# Designing a minibinder against Alistipes adenylate kinase

How does a small helical protein hold on to a surface where arginines lie among hydrophobic side chains and glycines? Charged and polar groups need partners to repay the water they lose on binding, while nonpolar patches need a close fit. Our target, adenylate kinase from Alistipes, poses both problems to a 65-residue binder.

Target sequence: MINIVLFGAPGCGKGTQAQRLKEHYGIDHVSTGEVIRDEIRRGTELGRSMEQYIREGRLAPDEIVIGMIANYVAGHKEAKGCIFDGFPRTTVQAEEFDRILAGHGLKVDIMVDIHVPEEELVKRILLRGKDSGRADDASEEVIRGRLDVYRKQTAVVADYYASQNKYASVDGVGTMDEVFGRIAAVIDGLK

Starting binder: QFTFRDLLRQMPPEYDDTRRKILKAVRNGDFKEAGMLVYFFAMDNPDQYNPKELFRAFRDYVASQ

Predicted complex (target, then binder):
């Protein structure tokens, strides 16, 4: 059983790689959005609470999201493993996540951080704007500001897992197959 | 002032499907689904967008259609 925390800045191709990894290893891809949608669909108490936060345009407290992840882990103990996407995002969340997994005899095996240089990310995001017919005014400064926030936020989670020798930075520049191969090499090296 | 068009312009390529689904939901009048997709994008990008501001921008955009 292999549990992966997958990280990458906006524009890095994380979703595409997550789908490839899911297919290749036969493991689940768990996004917080999908977990939330499932809780809502099933009409759980946490799902109904989340619907209220969504309706009000407020992010739910960590306790709600952590509880939903705990429910997911409890219900999927027989899976070959999971790719966790969008969680954890803070040291507190990472500590709680480790505790939840340990309660089931599970662990995070690796955090994989897909790294793409900022200039490449900015280029990809700006070109998407042009291709969609959107204006390019002031966008670059806003994009760079958001990437900086992402990097600072990600650093705390990366430090947490690196302290456990569970962190790998992967070069995200190249074809989808090249980047996938780099991620797969990290995962295969765990065995 | 941050607008929903600013959001659509700034969304990374990996969110192209989400962007398309949001616009389709708005076009079809399925504002619950559109709002949920906007919320999930906000959760995926927590320090990049203020959720209240993002939802305000979304509601303004919907009202303009």
């Amino acid at each position: 059983m292999i549990n992966i925390v997958l990280f990458g800045a906006p524009g890095c191709g994380k979703g595409t790689q997550a789908q490839r990894l899911k297919e290749h290893y036969g493991i689940d891809h768990v996004s917080t959005g999908e977990v939330i949608r499932d809780e809502i669909r099933r009409g759980t108490e946490l799902g109904r609470s989340m619907e209220q936060y969504i309706r009000e345009g407020r992010l739910a407290p960590d306790e709600i999201v952590i509880g939903m992840i705990a429910n997911y882990v409890a219900g999927h103990k027989e899976a070959k493993g999971c790719i966790f996407d969008g969680f954890p995002r803070t040291t507190v969340q990472a500590e709680e996540f480790d505790r939840i997994l340990a309660g089931h005899g599970l662990k995070v095996d690796i955090m994989v951080d897909i790294h793409v240089p900022e200039e490449e990310l900015v280029k990809r995001i700006l070109l998407r704007g042009k291709d969609s017919g959107r204006a390019d005014d002031a966008s670059e400064e806003v994009i760079r500001g958001r990437l900086d926030v992402y990097r600072k936020q990600t650093a705390v989670v990366a430090d947490y897992y690196a302290s456990q020798n569970k962190y790998a930075s992967v070069d995200g520049v190249g074809t989808m197959d090249e980047v996938f191969g780099r991620i797969a090499a990290v995962i295969d090296g765990l065995k | 002032q941050f607008t929903f068009r600013d959001l659509l312009r700034q969304m990374p390529p990996e969110y192209d499907d989400t962007r398309r689904k949001i616009l389709k939901a708005v076009r079809n009048g399925d504002f619950k689904e559109a709002g949920m997709l906007v919320y999930f994008f906000a959760m995926d990008n927590p320090d990049q967008y203020n959720p209240k501001e993002l939802f305000r921008a979304f509601r303004d955009y919907v009202a303009s259609q």

Nothing here is measured in a laboratory: every structure and every outcome is a computed prediction. Each mutant is compared with the parent sequence, meaning the best design up to that point.

## F2M/P12E

The predicted result of F2M/P12E is a setback. In the parent, binder Phe2 has no steady contact, while Pro12 rests against target Pro10. The mutant has no reliable placement on the target. Replacing a rigid proline with a flexible, charged residue may unsettle the loop, but the two mutations cannot be separated. Neither is kept.

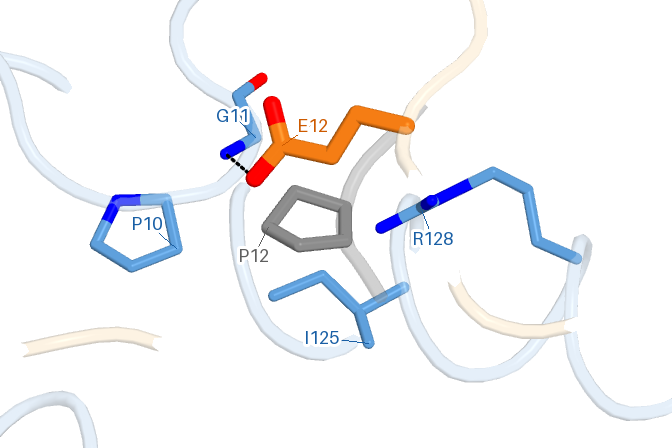
P12E beside target Pro10 and Arg128, with the old side chain gray, the new one orange and target residues blue. Only one of the repeated predictions is pictured each time, with dashes for its possible hydrogen bonds; the text counts only contacts that most of the models share.

## P46G/F55L

Variant P46G/F55L is predicted to be affinity-enhancing. Binder Pro46 packs against target Arg89, whereas glycine only grazes Arg89 and Gln153. Binder position 55 trades target Gly57 for Leu59, a natural partner for leucine. The binder shifts, bringing its Met36 and Phe40 onto target Ile54 but losing salt bridges to target Arg37 and Arg89. Better nonpolar packing may outweigh those losses. This mutant becomes the parent.

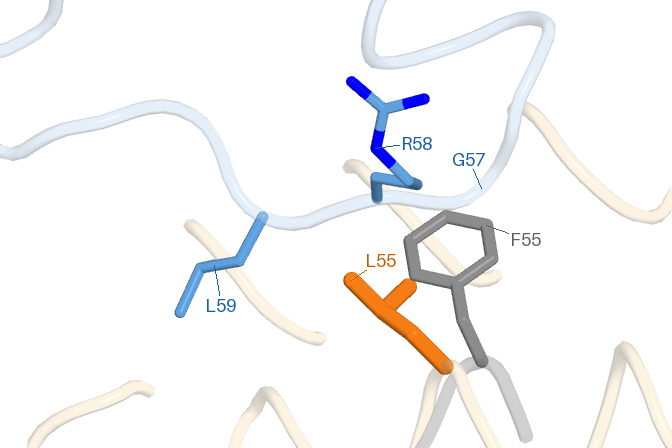
F55L near target Gly57, Arg58 and Leu59, with the old binder superimposed on the new pose.

## D44V

The model suggests that D44V leaves affinity far lower than before. Binder Asp44 hydrogen-bonds to target Ser31 and the backbone of Gly33. Valine's side chain can do neither, and no convincing complex emerges, so this site probably needs a polar partner. Asp44 stays.

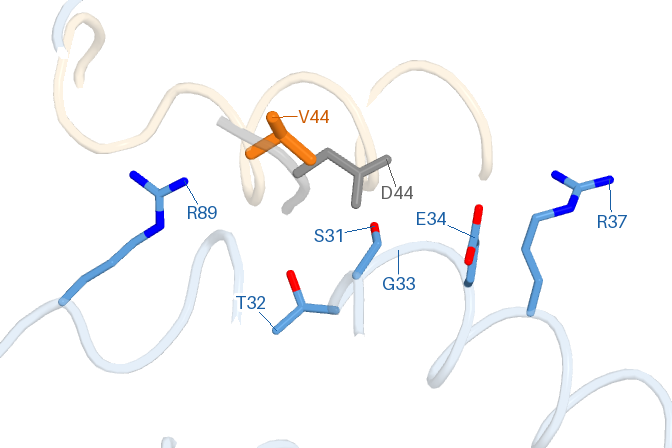
D44V near target Ser31, Gly33 and Arg89.

## E14D/R59L

E14D/R59L is expected to weaken binding greatly. In the parent, binder Glu14 forms a salt bridge with target Arg128, and binder Arg59 hydrogen-bonds to the backbone of target Gly57. Aspartate keeps the charge with less reach; leucine has no side-chain donor. With the mutant's position uncertain, we cannot apportion the loss, and the parent stands.

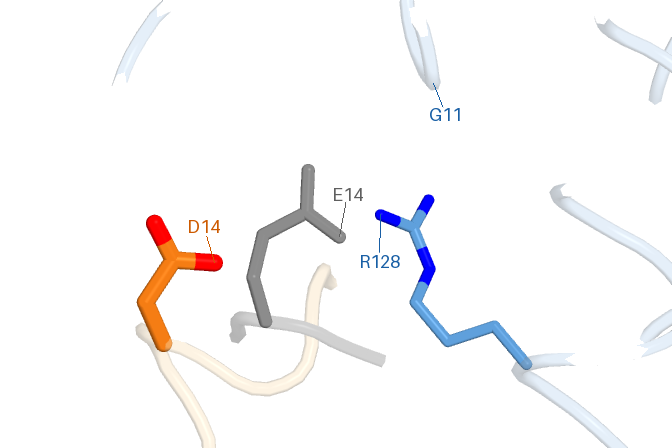
E14D beside target Gly11 and Arg128.

## E14Q/Y39F

For E14Q/Y39F, the prediction is a major setback. Glutamine removes the charge that pairs binder Glu14 with target Arg128. Binder Tyr39 lies against target Met50, Tyr53 and Ile54 and hydrogen-bonds to the backbone of Arg58 and Ala60; phenylalanine keeps the ring but lacks the hydroxyl. Either loss could explain why no dependable pose is found. Both mutations are dropped.

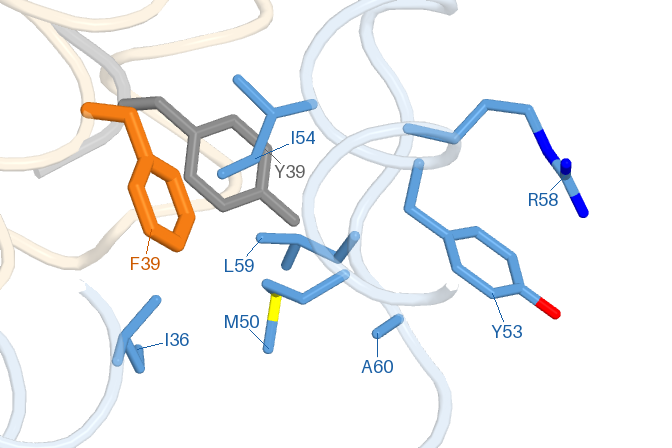
Y39F among target Met50, Ile54, Arg58 and Ala60.

## R19K

Variant R19K is computed to be affinity-lowering. Binder Arg19 packs against target Arg134 despite their like charges. Lysine remains close but loses that packing, and binder Tyr39 loses touch with target Gly57. Flat guanidinium groups can stack, so lysine may keep the repulsion without the compensation. Arg19 is retained.

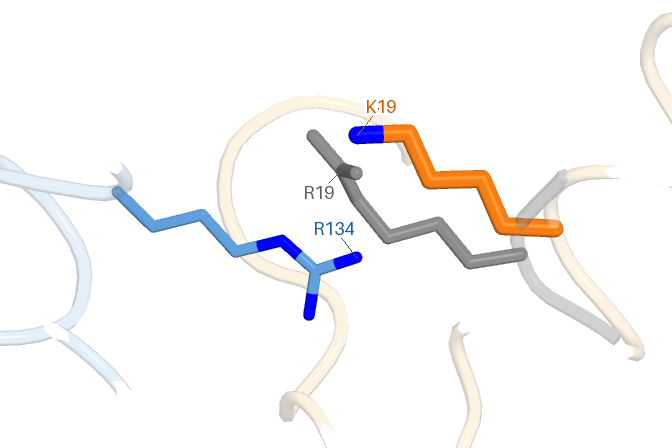
R19K next to target Arg134.

## D44E/R59L

Modelling puts the affinity of D44E/R59L far below the parent's. The hydrogen bonds at stake link binder Asp44 to target Ser31 and Gly33, and binder Arg59 to target Gly57. The mutant cannot be placed with confidence. Glutamate may be too long here, but R59L has already appeared in another large loss and could be responsible. The parent is unchanged.

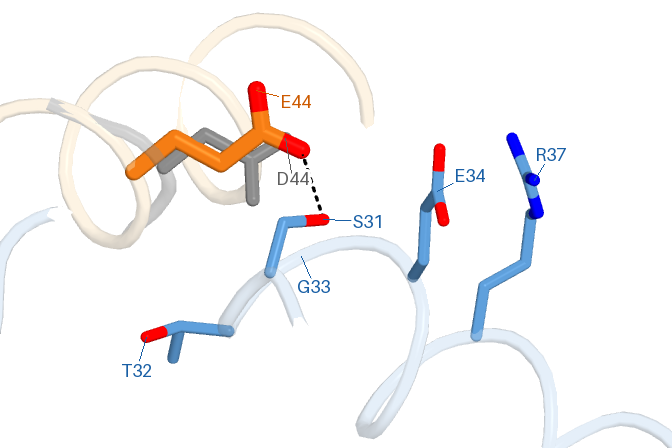
D44E near target Ser31, Thr32 and Gly33.

## D16I/M43N

D16I/M43N sharply weakens predicted binding. Binder Asp16 makes a salt bridge with target Arg134, and binder Met43 packs against target Ile36. The mutations put a hydrocarbon beside a charge and an amide beside a hydrocarbon. Either mismatch might account for the lack of a credible pose, and neither is carried forward.

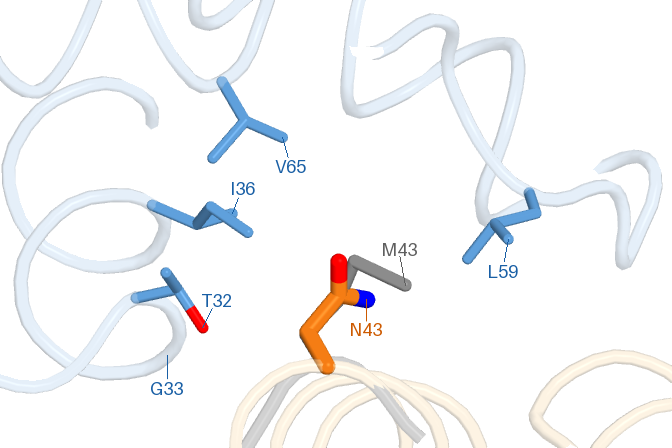
M43N near target Thr32, Ile36 and Leu59.

## Y39M/G46H

The computed verdict on Y39M/G46H is a large setback. Methionine lacks the ring and hydroxyl with which binder Tyr39 engages the target from Met50 to Ala60. Histidine adds bulk where binder Gly46 just brushes target Arg89 and Gln153. No trustworthy arrangement results, and the pair is discarded. Both Tyr39 replacements point to a need for tyrosine, though neither is tested alone.

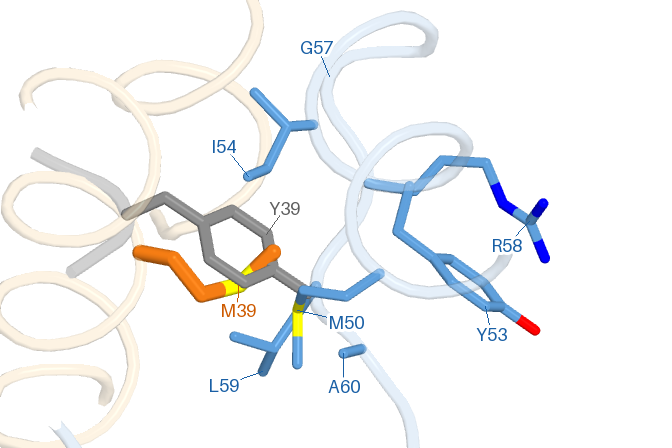
Y39M among target Met50, Ile54, Arg58 and Ala60.

## E14D/E53R

Variant E14D/E53R is modelled as affinity-enhancing. Binder residue 14 gives up its salt bridge with target Arg128, instead packing against Pro10 and hydrogen-bonding to the backbone of Gly11. Binder residue 53, previously without a steady partner, now brings a like charge near target Arg146, which hardly explains a gain. The pose shifts, adding a salt bridge from binder Lys32 to target Glu51 while shedding some packing on target Ile54.

The pair enters the parent. Since Asp14 is tolerated here, suspicion for the earlier E14D/R59L loss falls on R59L.

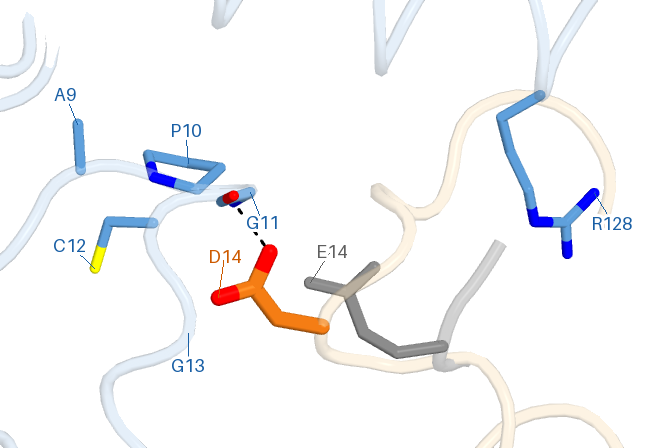
E14D beside target Pro10, Gly11 and Arg128.

## Q48L/P51V

The model suggests that Q48L/P51V lowers affinity. Binder Gln48 makes a backbone hydrogen bond with target Arg146 and packs against Arg146, Val149 and Tyr150; leucine keeps only packing, on Gly145 and Arg146. Binder Pro51 sits against target Leu59, which valine scarcely reaches. The binder moves, and the looser fit at either position may explain the decline. We keep the parent.

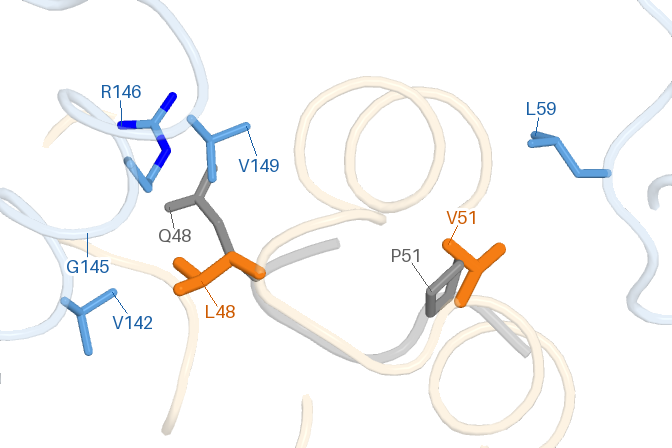
Q48L/P51V near target Leu59, Arg146 and Val149, with the old binder superimposed on the new pose.

## K52E

K52E is predicted to strengthen binding. Binder Lys52 has no lasting contact, and glutamate only skims target Gly57 and Leu59. The pose shifts, however: binder Asp16 regains its salt bridge with target Arg134 and binder Met36 reaches target Ile40, while binder Asp14 loses its bond to target Gly11. Reversing the charge plausibly suits this arginine-rich surface. The mutant is the new parent.

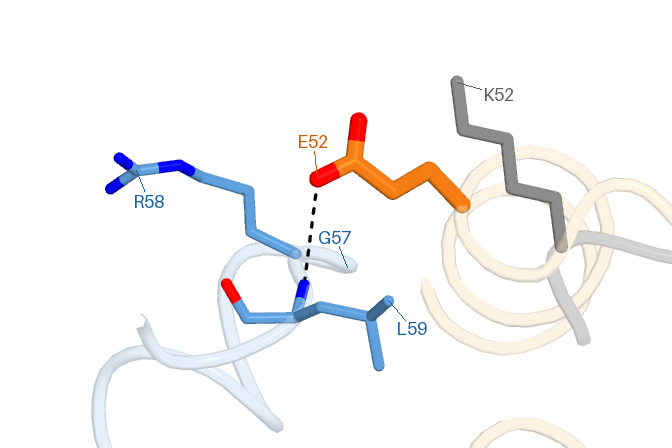
K52E near target Gly57, Arg58 and Leu59.

## Y15F/E52K

In the model, Y15F/E52K is a severe setback. Binder Tyr15 packs against target Arg146, but phenylalanine has no steady contact. Restoring binder Lys52 removes the light touch on target Gly57 and Leu59 and undoes the previous gain. The size of the drop hints that losing the tyrosine hydroxyl also costs something. Neither mutation is adopted.

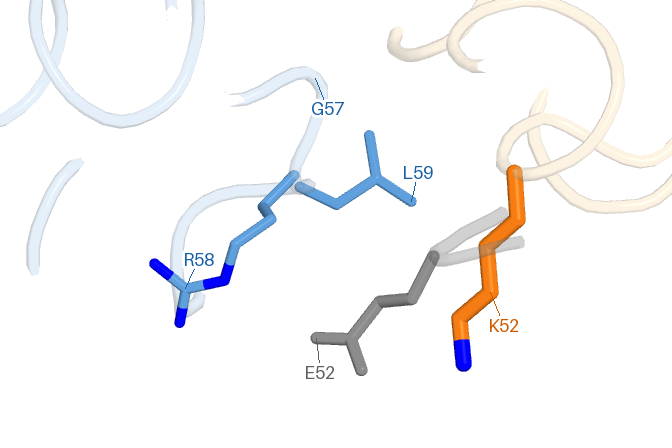
E52K near target Gly57, Arg58 and Leu59.

## D14E/K32D

Variant D14E/K32D is predicted to be roughly affinity-preserving. Binder Asp14 now forms a salt bridge with target Arg146; glutamate keeps it, while exchanging packing on target Ile125 for Pro10 and Arg128. Binder position 32 loses its salt bridge with target Glu51, which suggests that this pairing is dispensable, unless other changes offset it. The parent stays.

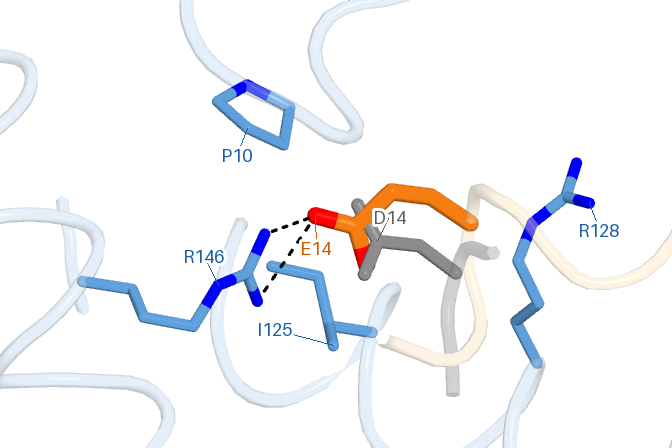
D14E among target Pro10, Ile125, Arg128 and Arg146.

## K21E/M36L

The model suggests that K21E/M36L leaves affinity higher than before. Binder residue 21 has no steady contact in either form. Binder Met36 packs against target Arg37 and Ile40, and leucine retains only Arg37. The salt bridge to target Glu51 and a backbone hydrogen bond to target Arg89 also disappear. The contacts do not explain the gain, though a more negative binder may help. Both mutations are kept.

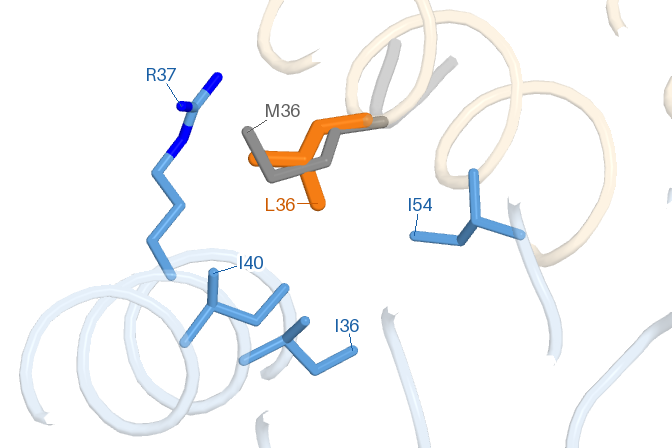
M36L near target Ile36, Arg37 and Ile40.

## What this target asks of a binder

The best design carries E14D/K21E/M36L/P46G/K52E/E53R/F55L and is predicted to bind far better than the start, with a confidently modelled interface.

Final binder: QFTFRDLLRQMPPDYDDTRREILKAVRNGDFKEAGLLVYFFAMDNGDQYNPERLLRAFRDYVASQ

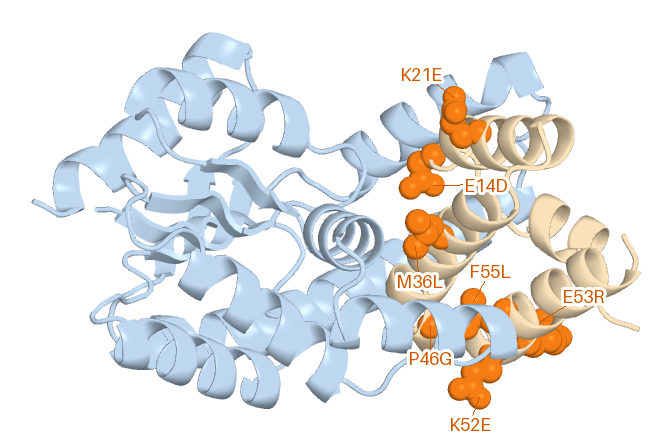
The final complex, with the target pale blue, the binder pale orange and side chains that differ from the start as orange spheres.

The predictions favor acidic side chains facing the target's arginines. Binder Asp14 pairs with Arg146, Asp16 with Arg134, Glu33 with Arg37 and Asp44 with Arg89. Position 14 appears to accept either acid, and position 52 prefers glutamate to lysine. Charge is not the whole story, since binder Arg19 fares better than lysine against target Arg134.

They also favor close nonpolar packing. Binder Tyr39 covers target Met50, Ile54 and Leu59 and hydrogen-bonds to the Ala60 backbone. Binder Phe40 and Met43 meet target Ile36, while binder Pro51 and Leu55 meet target Leu59. At the edges, binder Tyr15 and Gln48 engage target Arg146, and binder Arg59 bonds to the backbone of target Glu56.

The clearest things to avoid in the binder, each tested alone, are valine at 44 and lysine at 19 or 52. Paired mutations give less certain warnings against replacing Pro12 or Tyr39, putting a polar residue at 43, or stripping the polar groups from positions 15, 16, 48 and 59.